# Fitting a minibinder to a cyclic di-GMP phosphodiesterase

A methionine marks this site on a cyclic di-GMP phosphodiesterase from a Clostridia bacterium, amid leucines, isoleucines and several charged residues. The binder is a helical protein of 94 residues. All structures and binding outcomes here are computed rather than measured.

Target sequence: MQHYCGALGKILSISNKELDEMSLFAMLHDIGKVGINDAILQKPSALTDAEWLEMRKHPEIGFRIAQNNIDLAPISEYILAHHERWDGKGYPRGLKGEEIPILARILAVVDAFDAMTNERIYSKPRSHEAAAEEILRCAGSQFDPQIAQIFVSRVLGM

Starting binder: RRLSRRRALLAAAVAAIAFIVYLEERVGDGGEILPTEADWDRGARFIRRRFPDEPSILDAFLRLRERITRPLTAKELEELEQEIWRDFREALRQ

This is the structural model for those sequences.
Amino acid sequence: MQHYCGALGKILSISNKELDEMSLFAMLHDIGKVGINDAILQKPSALTDAEWLEMRKHPEIGFRIAQNNIDLAPISEYILAHHERWDGKGYPRGLKGEEIPILARILAVVDAFDAMTNERIYSKPRSHEAAAEEILRCAGSQFDPQIAQIFVSRVLGM
Amino acid sequence: RRLSRRRALLAAAVAAIAFIVYLEERVGDGGEILPTEADWDRGARFIRRRFPDEPSILDAFLRLRERITRPLTAKELEELEQEIWRDFREALRQ
């Protein structure tokens, strides 16, 4: 995950300060899930409305924790936004397009790729090619279409 | 790749605090809560999955168990959050 975020950030010309923030953000973005029920985290089927309410808490919890610590304050907005969708159907705020901070838009693509290819959440990881196809399929809905395209073509070399 | 000492300490502190915030939400405006074995097992499984190469983070989380020896109110849980931040800052100074 870290090396993909760094490569993508460099191509997108984010600053060295933002690259350092990206590394910390990638490490901590979902740590607010520590209290969420395993049955929800690992559920193979669609979540109920109540389960979705529980899952949606972790970005806000992560944000509040980051706001209360000077070492984390610089990444707090990215933590809050890391489940926003390019199409505005994400959470918690429903931010759309470029309202989503660029580091959160970068992480969304890389985190999805990592989850499909190397995460233990799935019983079988997908190939890099299958994961790249899914990322491109979701460009313009879940993902920033420019960032998704650059990731697949220039970071993955596909 | 292994996390730096600073980042490992930070991850451990944030994980502990997030766990405590979930307890605060469950206890509500009144009452007391003592985490169950299931609560600790859930937290530990998440940490092991999230930081598989960092046993120090899991160890720090399980040591939090030794600090919660009785049911706590929401206010006492908030006080524990502040203690964890102080412990983190002190550990960095060493």

## Round 1

In the binder's first helix, Arg7 touches target Ser23, Leu24 and Met27, and Tyr22 meets target Gly32, Gly35, Ile36 and Ile61. Loop residue Asp29 has no steady partner. What does p.Arg7Lys + p.Tyr22Thr + p.Asp29Pro do?

It gives a better predicted binder, which becomes the working design. Lys7 keeps the Ser23 hydrogen bond and Met27 contact, Thr22 touches Gly35, and binder Ala11 gains Met27. These contacts do not clearly explain the improvement.

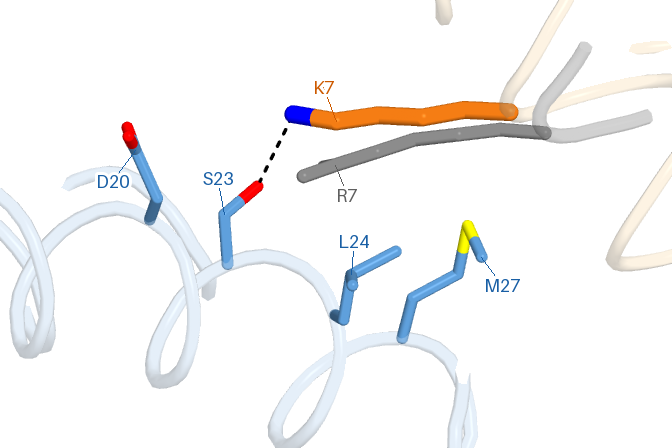
Binder p.Arg7Lys (old side chain gray, new orange) with target Asp20, Ser23, Leu24 and Met27 (blue). Each close-up shows one of several predicted models, with close polar atoms joined by dashes; a bond that most other predictions lack is treated as absent in the text.

## Round 2

Binder Ala13 makes no lasting contact, while Trp85, in the fourth helix, rests on target Asn69. How does p.Ala13Phe + p.Trp85Gln fare?

The pair is predicted to weaken binding. Phe13 reaches Asn69 and Gln85 grazes target Asn68, but the first helix loses contacts with target Leu28 and Ile31, a possible cause.

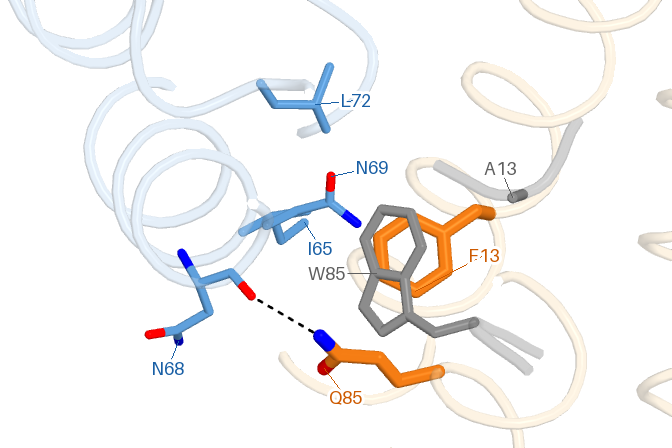
Binder p.Ala13Phe + p.Trp85Gln with target Ile65, Asn68, Asn69 and Leu72.

## Round 3

Binder Leu10, Ala15 and Thr22 touch target Leu72, Ile31 and Gly35, respectively. What follows from p.Leu10Val + p.Ala15Leu + p.Thr22Ser?

The result is a poorer predicted binder. Val10 switches to target Met27, Leu15 adds target Val34, and Ser22 keeps Gly35. Binder Val21 and Ile47 lose their contacts, suggesting that the resized side chains disturb the wider fit.

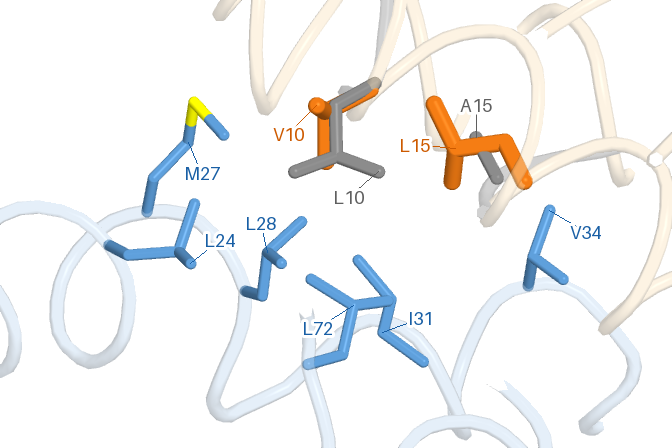
Binder p.Leu10Val + p.Ala15Leu with target Met27, Ile31, Val34 and Leu72.

## Round 4

Binder Lys7 meets target Ser23 and Met27, Glu25 grazes target Lys57, Ile61 and Arg64, and loop residue Phe51 covers Met27 and Ile31. Binder Phe88 has no steady partner. What about p.Lys7Ile + p.Glu25Gln + p.Phe51Tyr + p.Phe88Leu?

This set is predicted to weaken binding greatly. No reliable complex emerges, so contacts cannot identify a cause.

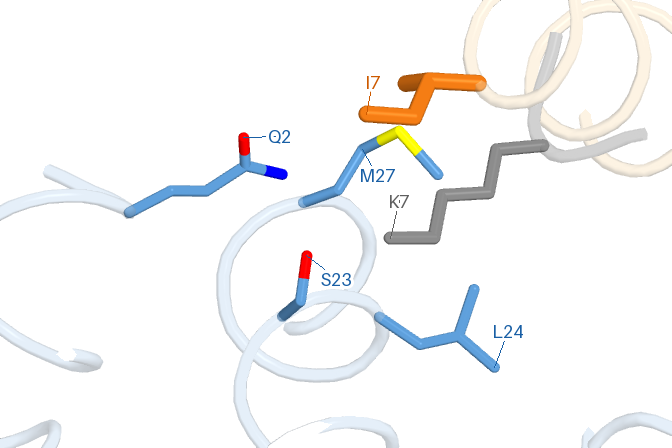
Binder p.Lys7Ile with target Ser23, Leu24 and Met27.

## Round 5

Binder Lys7 hydrogen-bonds to target Ser23 and touches Met27, whereas Glu78 in the fourth helix holds no contact. What does p.Lys7Gln + p.Glu78Arg change?

Predicted binding is about the same, and the working design stays. Gln7 keeps Met27 without the hydrogen bond, suggesting that this bond is dispensable.

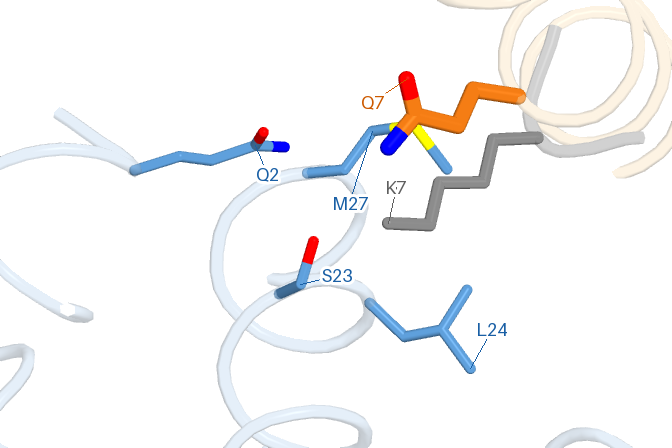
Binder p.Lys7Gln with target Ser23, Leu24 and Met27.

## Round 6

Binder Val14 touches target Leu28 and shares target Ile31 with binder Ala15. Gly43, in the second helix, grazes target Val34, and Trp85 meets target Asn69. What comes of p.Val14Ala + p.Ala15Glu + p.Gly43Ala + p.Trp85Gln?

The combination is predicted to strengthen binding and is carried forward. Ala14 keeps Leu28, Glu15 only brushes Ile31, and Ala43 has no steady contact. Gln85 retains Asn69 and hydrogen-bonds to the target's Asn68 backbone.

The binder also shifts, bringing its Leu10 against target Leu24 and Asp71. A smaller residue 14 may let the helix settle differently, though no mutation is isolated. Gln85 also appears in round 2, so its company seems to matter.

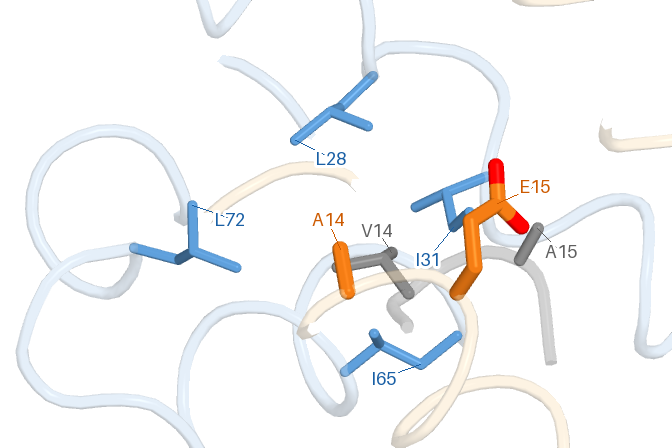
Binder p.Val14Ala + p.Ala15Glu with target Leu28, Ile31, Ile65 and Leu72.

## Round 7

Binder Arg6, Glu25 and Arg42 form salt bridges with target Asp20, Arg64 and Asp38, respectively, and Ala14 sits against target Leu28. How does p.Arg6Met + p.Ala14Lys + p.Glu25Lys + p.Arg42Lys turn out?

It is a far poorer predicted binder, with no dependable placement. Disrupted charge pairs and a lysine facing a nonpolar surface could both contribute.

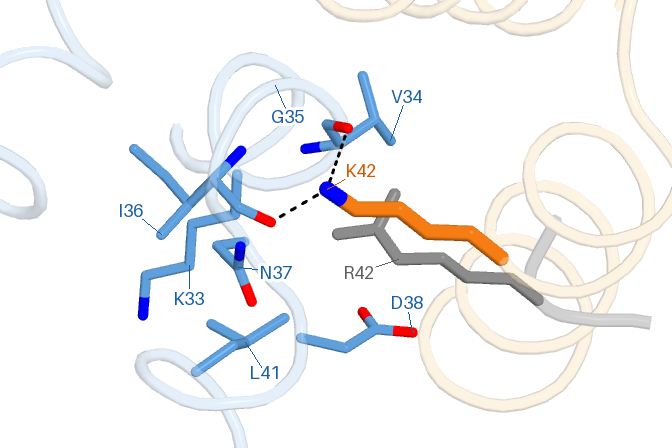
Binder p.Arg42Lys with target Val34, Ile36 and Asp38.

## Round 8

Binder Arg6 pairs with target Asp20, Ala14 meets Leu28, and Gln85 engages Asn68 and Asn69. What happens with p.Arg6Val + p.Ala14Trp + p.Gln85Ser?

Predicted binding weakens sharply. The binder moves, and neither Val6 nor Trp14 holds a contact, although Ser85 hydrogen-bonds to target Asn69. Tryptophan may be too bulky for alanine's place.

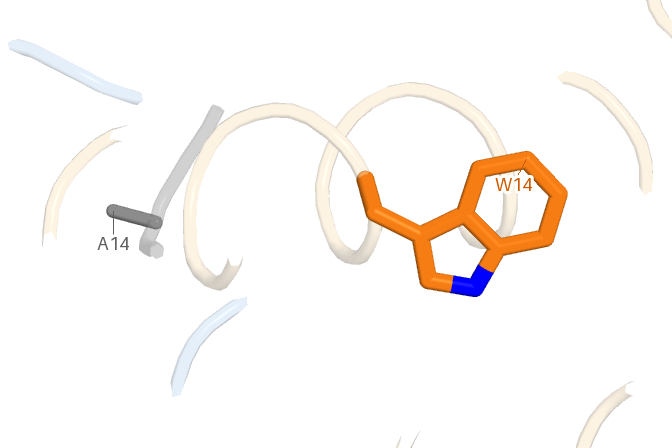
Binder p.Ala14Trp, with the old binder laid onto the new pose.

## Round 9

Leu3, in the binder's opening loop, touches target Met27, while Gln85 bonds to the target's Asn68 backbone. Where does p.Leu3Pro + p.Gln85Tyr lead?

It yields a much poorer predicted binder. Pro3 keeps Met27, and Tyr85 lies against target Asn69 and Ile70 without the hydrogen bond. That loss may matter, as may reduced packing on target Ile65 and Asn68, but proline's share is unknown.

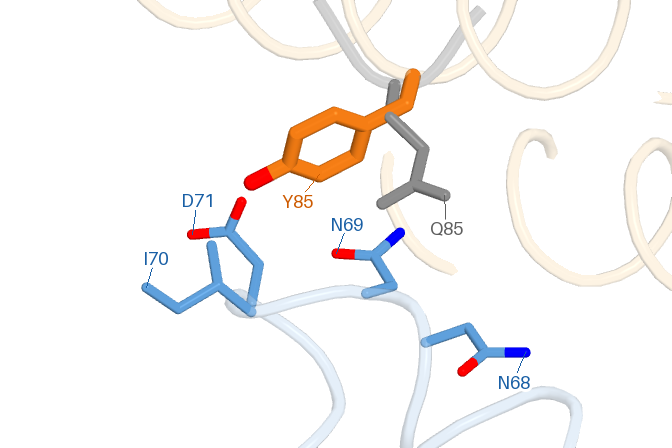
Binder p.Gln85Tyr with target Asn68, Asn69, Ile70 and Asp71.

## Round 10

Binder Arg50, in the second helix, pairs with target Asp30 and touches Ile31. Binder Leu3 meets Met27, Glu15 brushes Ile31, and Arg89 skims target Ile70 and Asp71. What is the effect of p.Leu3Pro + p.Glu15Asp + p.Arg50Leu + p.Arg89Lys?

These mutations are predicted to weaken binding severely, leaving the binder's position uncertain. Leucine cannot form the Asp30 salt bridge, which is one plausible reason.

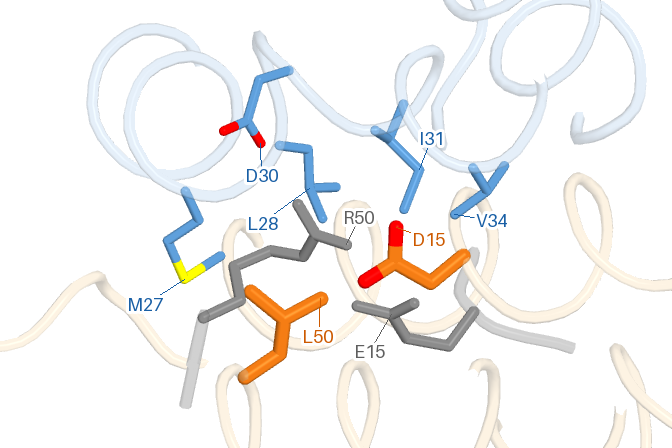
Binder p.Glu15Asp + p.Arg50Leu, laid onto the earlier pose, with target Met27, Asp30 and Ile31.

## Round 11

Binder Leu3 touches target Met27, Ile17 touches target Ile65 and Asn69, and Glu25 pairs with target Arg64. Binder Glu24 lacks a steady partner. How about p.Leu3Val + p.Ile17Met + p.Glu24Tyr + p.Glu25Ala?

This is a far poorer predicted binder, without a trustworthy complex. Removing both neighboring glutamates may leave Arg64 with no acidic partner.

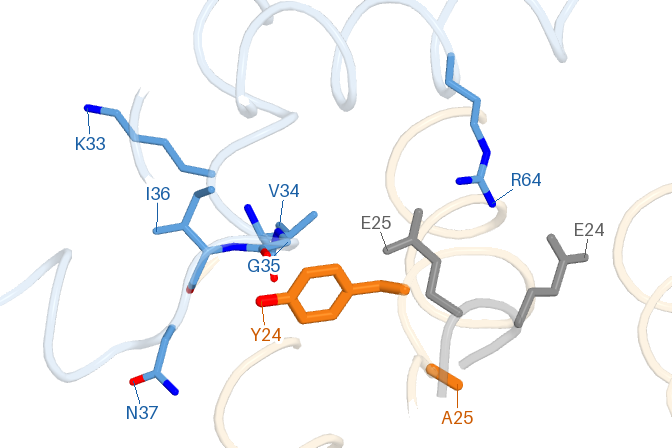
Binder p.Glu24Tyr + p.Glu25Ala, laid onto the earlier pose, with target Val34, Gly35, Ile36 and Arg64.

## Round 12

Binder Glu25, Arg50 and Gln85 make polar links to target Arg64, Asp30 and Asn68, respectively, while Arg89 skims Ile70 and Asp71. What does p.Glu25Gln + p.Arg50Leu + p.Gln85Thr + p.Arg89Asn bring?

Predicted binding is much weaker, and no convincing arrangement is found. Altering several polar links together may be responsible.

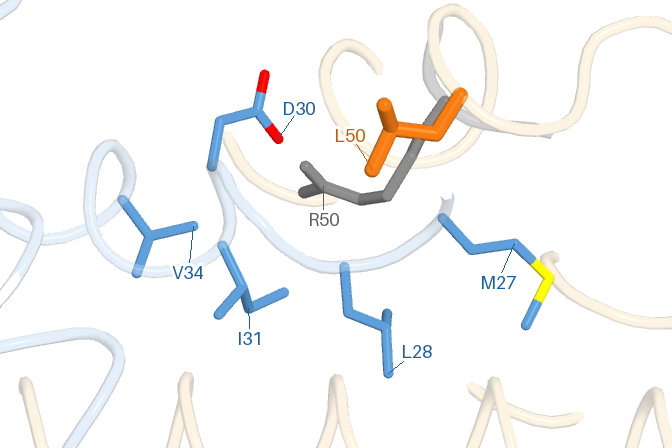
Binder p.Arg50Leu, laid onto the earlier pose, with target Met27, Asp30 and Ile31.

## Round 13

Binder Leu10 nestles among target Leu24, Asp71 and Leu72, Phe51 covers Met27, and binder Glu81 and Gln85 both hydrogen-bond to Asn68. How does the design respond to p.Leu10Tyr + p.Phe51Leu + p.Glu81Ala + p.Gln85Arg?

It becomes a much poorer predicted binder. None of the new residues holds a contact, and binder Ile17 and Val21 leave target Ile65, suggesting a broad loss of fit.

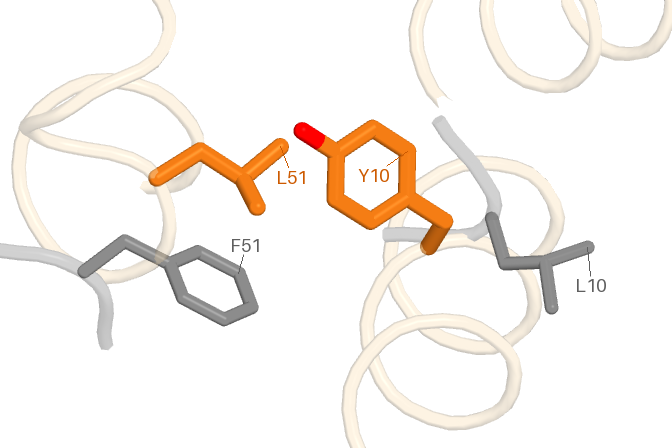
Binder p.Leu10Tyr + p.Phe51Leu, with the old binder laid onto the new pose.

## Round 14

Binder Ala14 faces target Leu28, and Ala18 faces Ile31 and Ile65. Binder Arg42 pairs with target Asp38 and bonds to the Val34 and Ile36 backbone. What results from p.Ala14Leu + p.Ala18Trp + p.Arg42Asn?

The trio is predicted to weaken binding greatly. The binder sits differently, with Asn42 bonding to the target's Ile36 and Asp38 backbone, while Leu14 and Trp18 lack steady contacts. The larger side chains probably cannot fit where the alanines do.

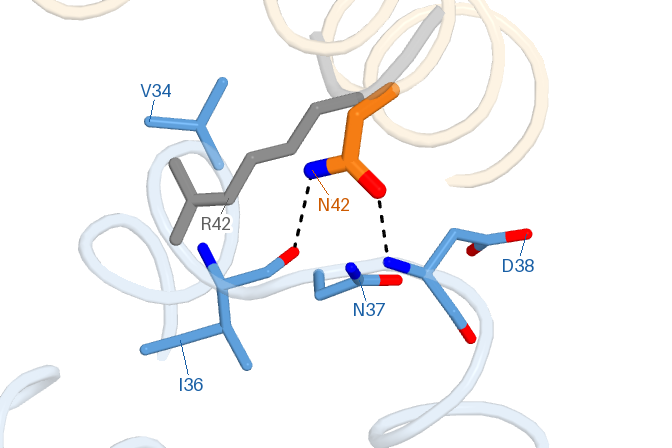
Binder p.Arg42Asn, with the old binder laid onto the new pose, beside target Val34, Ile36, Asn37 and Asp38.

## Round 15

Binder Ile17 lies against target Ile65 and Asn69, and Glu25 pairs with target Arg64. What does p.Ile17Gln + p.Glu25Met do?

It makes a better predicted binder and is kept. Gln17 touches target Ile65 and Asn68, Met25 reaches target Ile61, and binder Glu24 now pairs with Arg64. Methionine may add nonpolar packing while its neighbor supplies the charge, and glutamine may suit a partly polar edge, but neither mutation is tested alone.

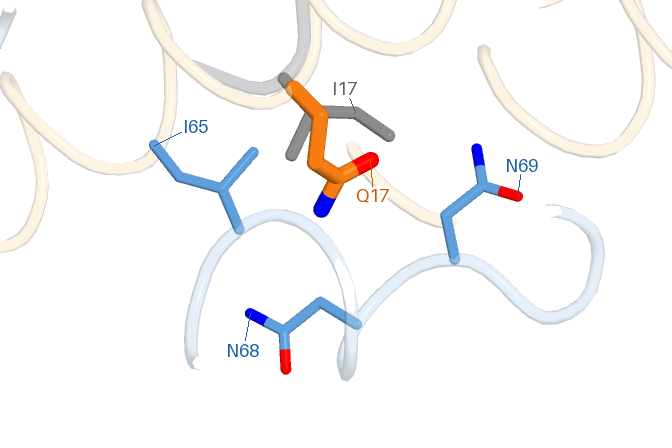
Binder p.Ile17Gln with target Ile65, Asn68 and Asn69.

## What this target wants

The best design combines the mutations of rounds 1, 6 and 15. It is a far better predicted binder than the start, with a confidently modelled interface.

Final binder: RRLSRRKALLAAAAEAQAFIVTLEMRVGPGGEILPTEADWDRAARFIRRRFPDEPSILDAFLRLRERITRPLTAKELEELEQEIQRDFREALRQ

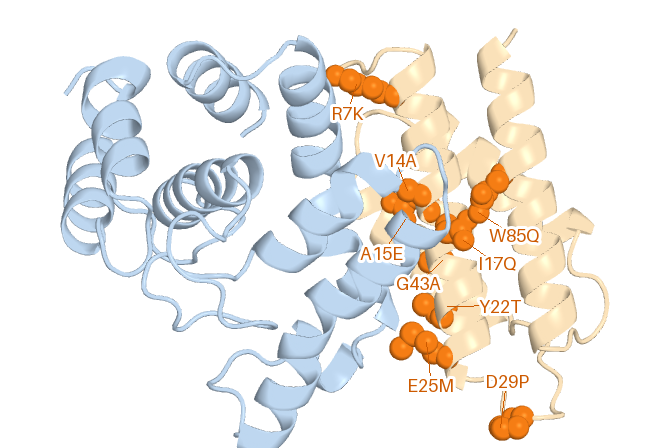
The final complex, with the target pale blue, the binder pale orange and side chains that differ from the start as orange spheres.

The predictions favor small side chains at binder positions 14 and 18, against target Leu28, Ile31 and Ile65. Larger nonpolar binder residues surround them: Leu10 on target Leu24 and Leu72, Leu3 and Phe51 on Met27, Phe46 on Val34, Val21 on Ile65, and Met25 on Ile61.

Around that core, they favor complementary charges, with binder Arg6, Arg42, Arg50 and Arg89 meeting target Asp20, Asp38, Asp30 and Asp71, and binder Glu24 meeting target Arg64. The binder's polar Gln17, Glu81 and Gln85 suit target Asn68, while position 7 accepts lysine or glutamine.

They disfavor bulk at binder positions 14 and 18, replacing Leu10 or Arg50, and removing both acids near target Arg64. Because every round combines mutations, these preferences for single positions remain inferences.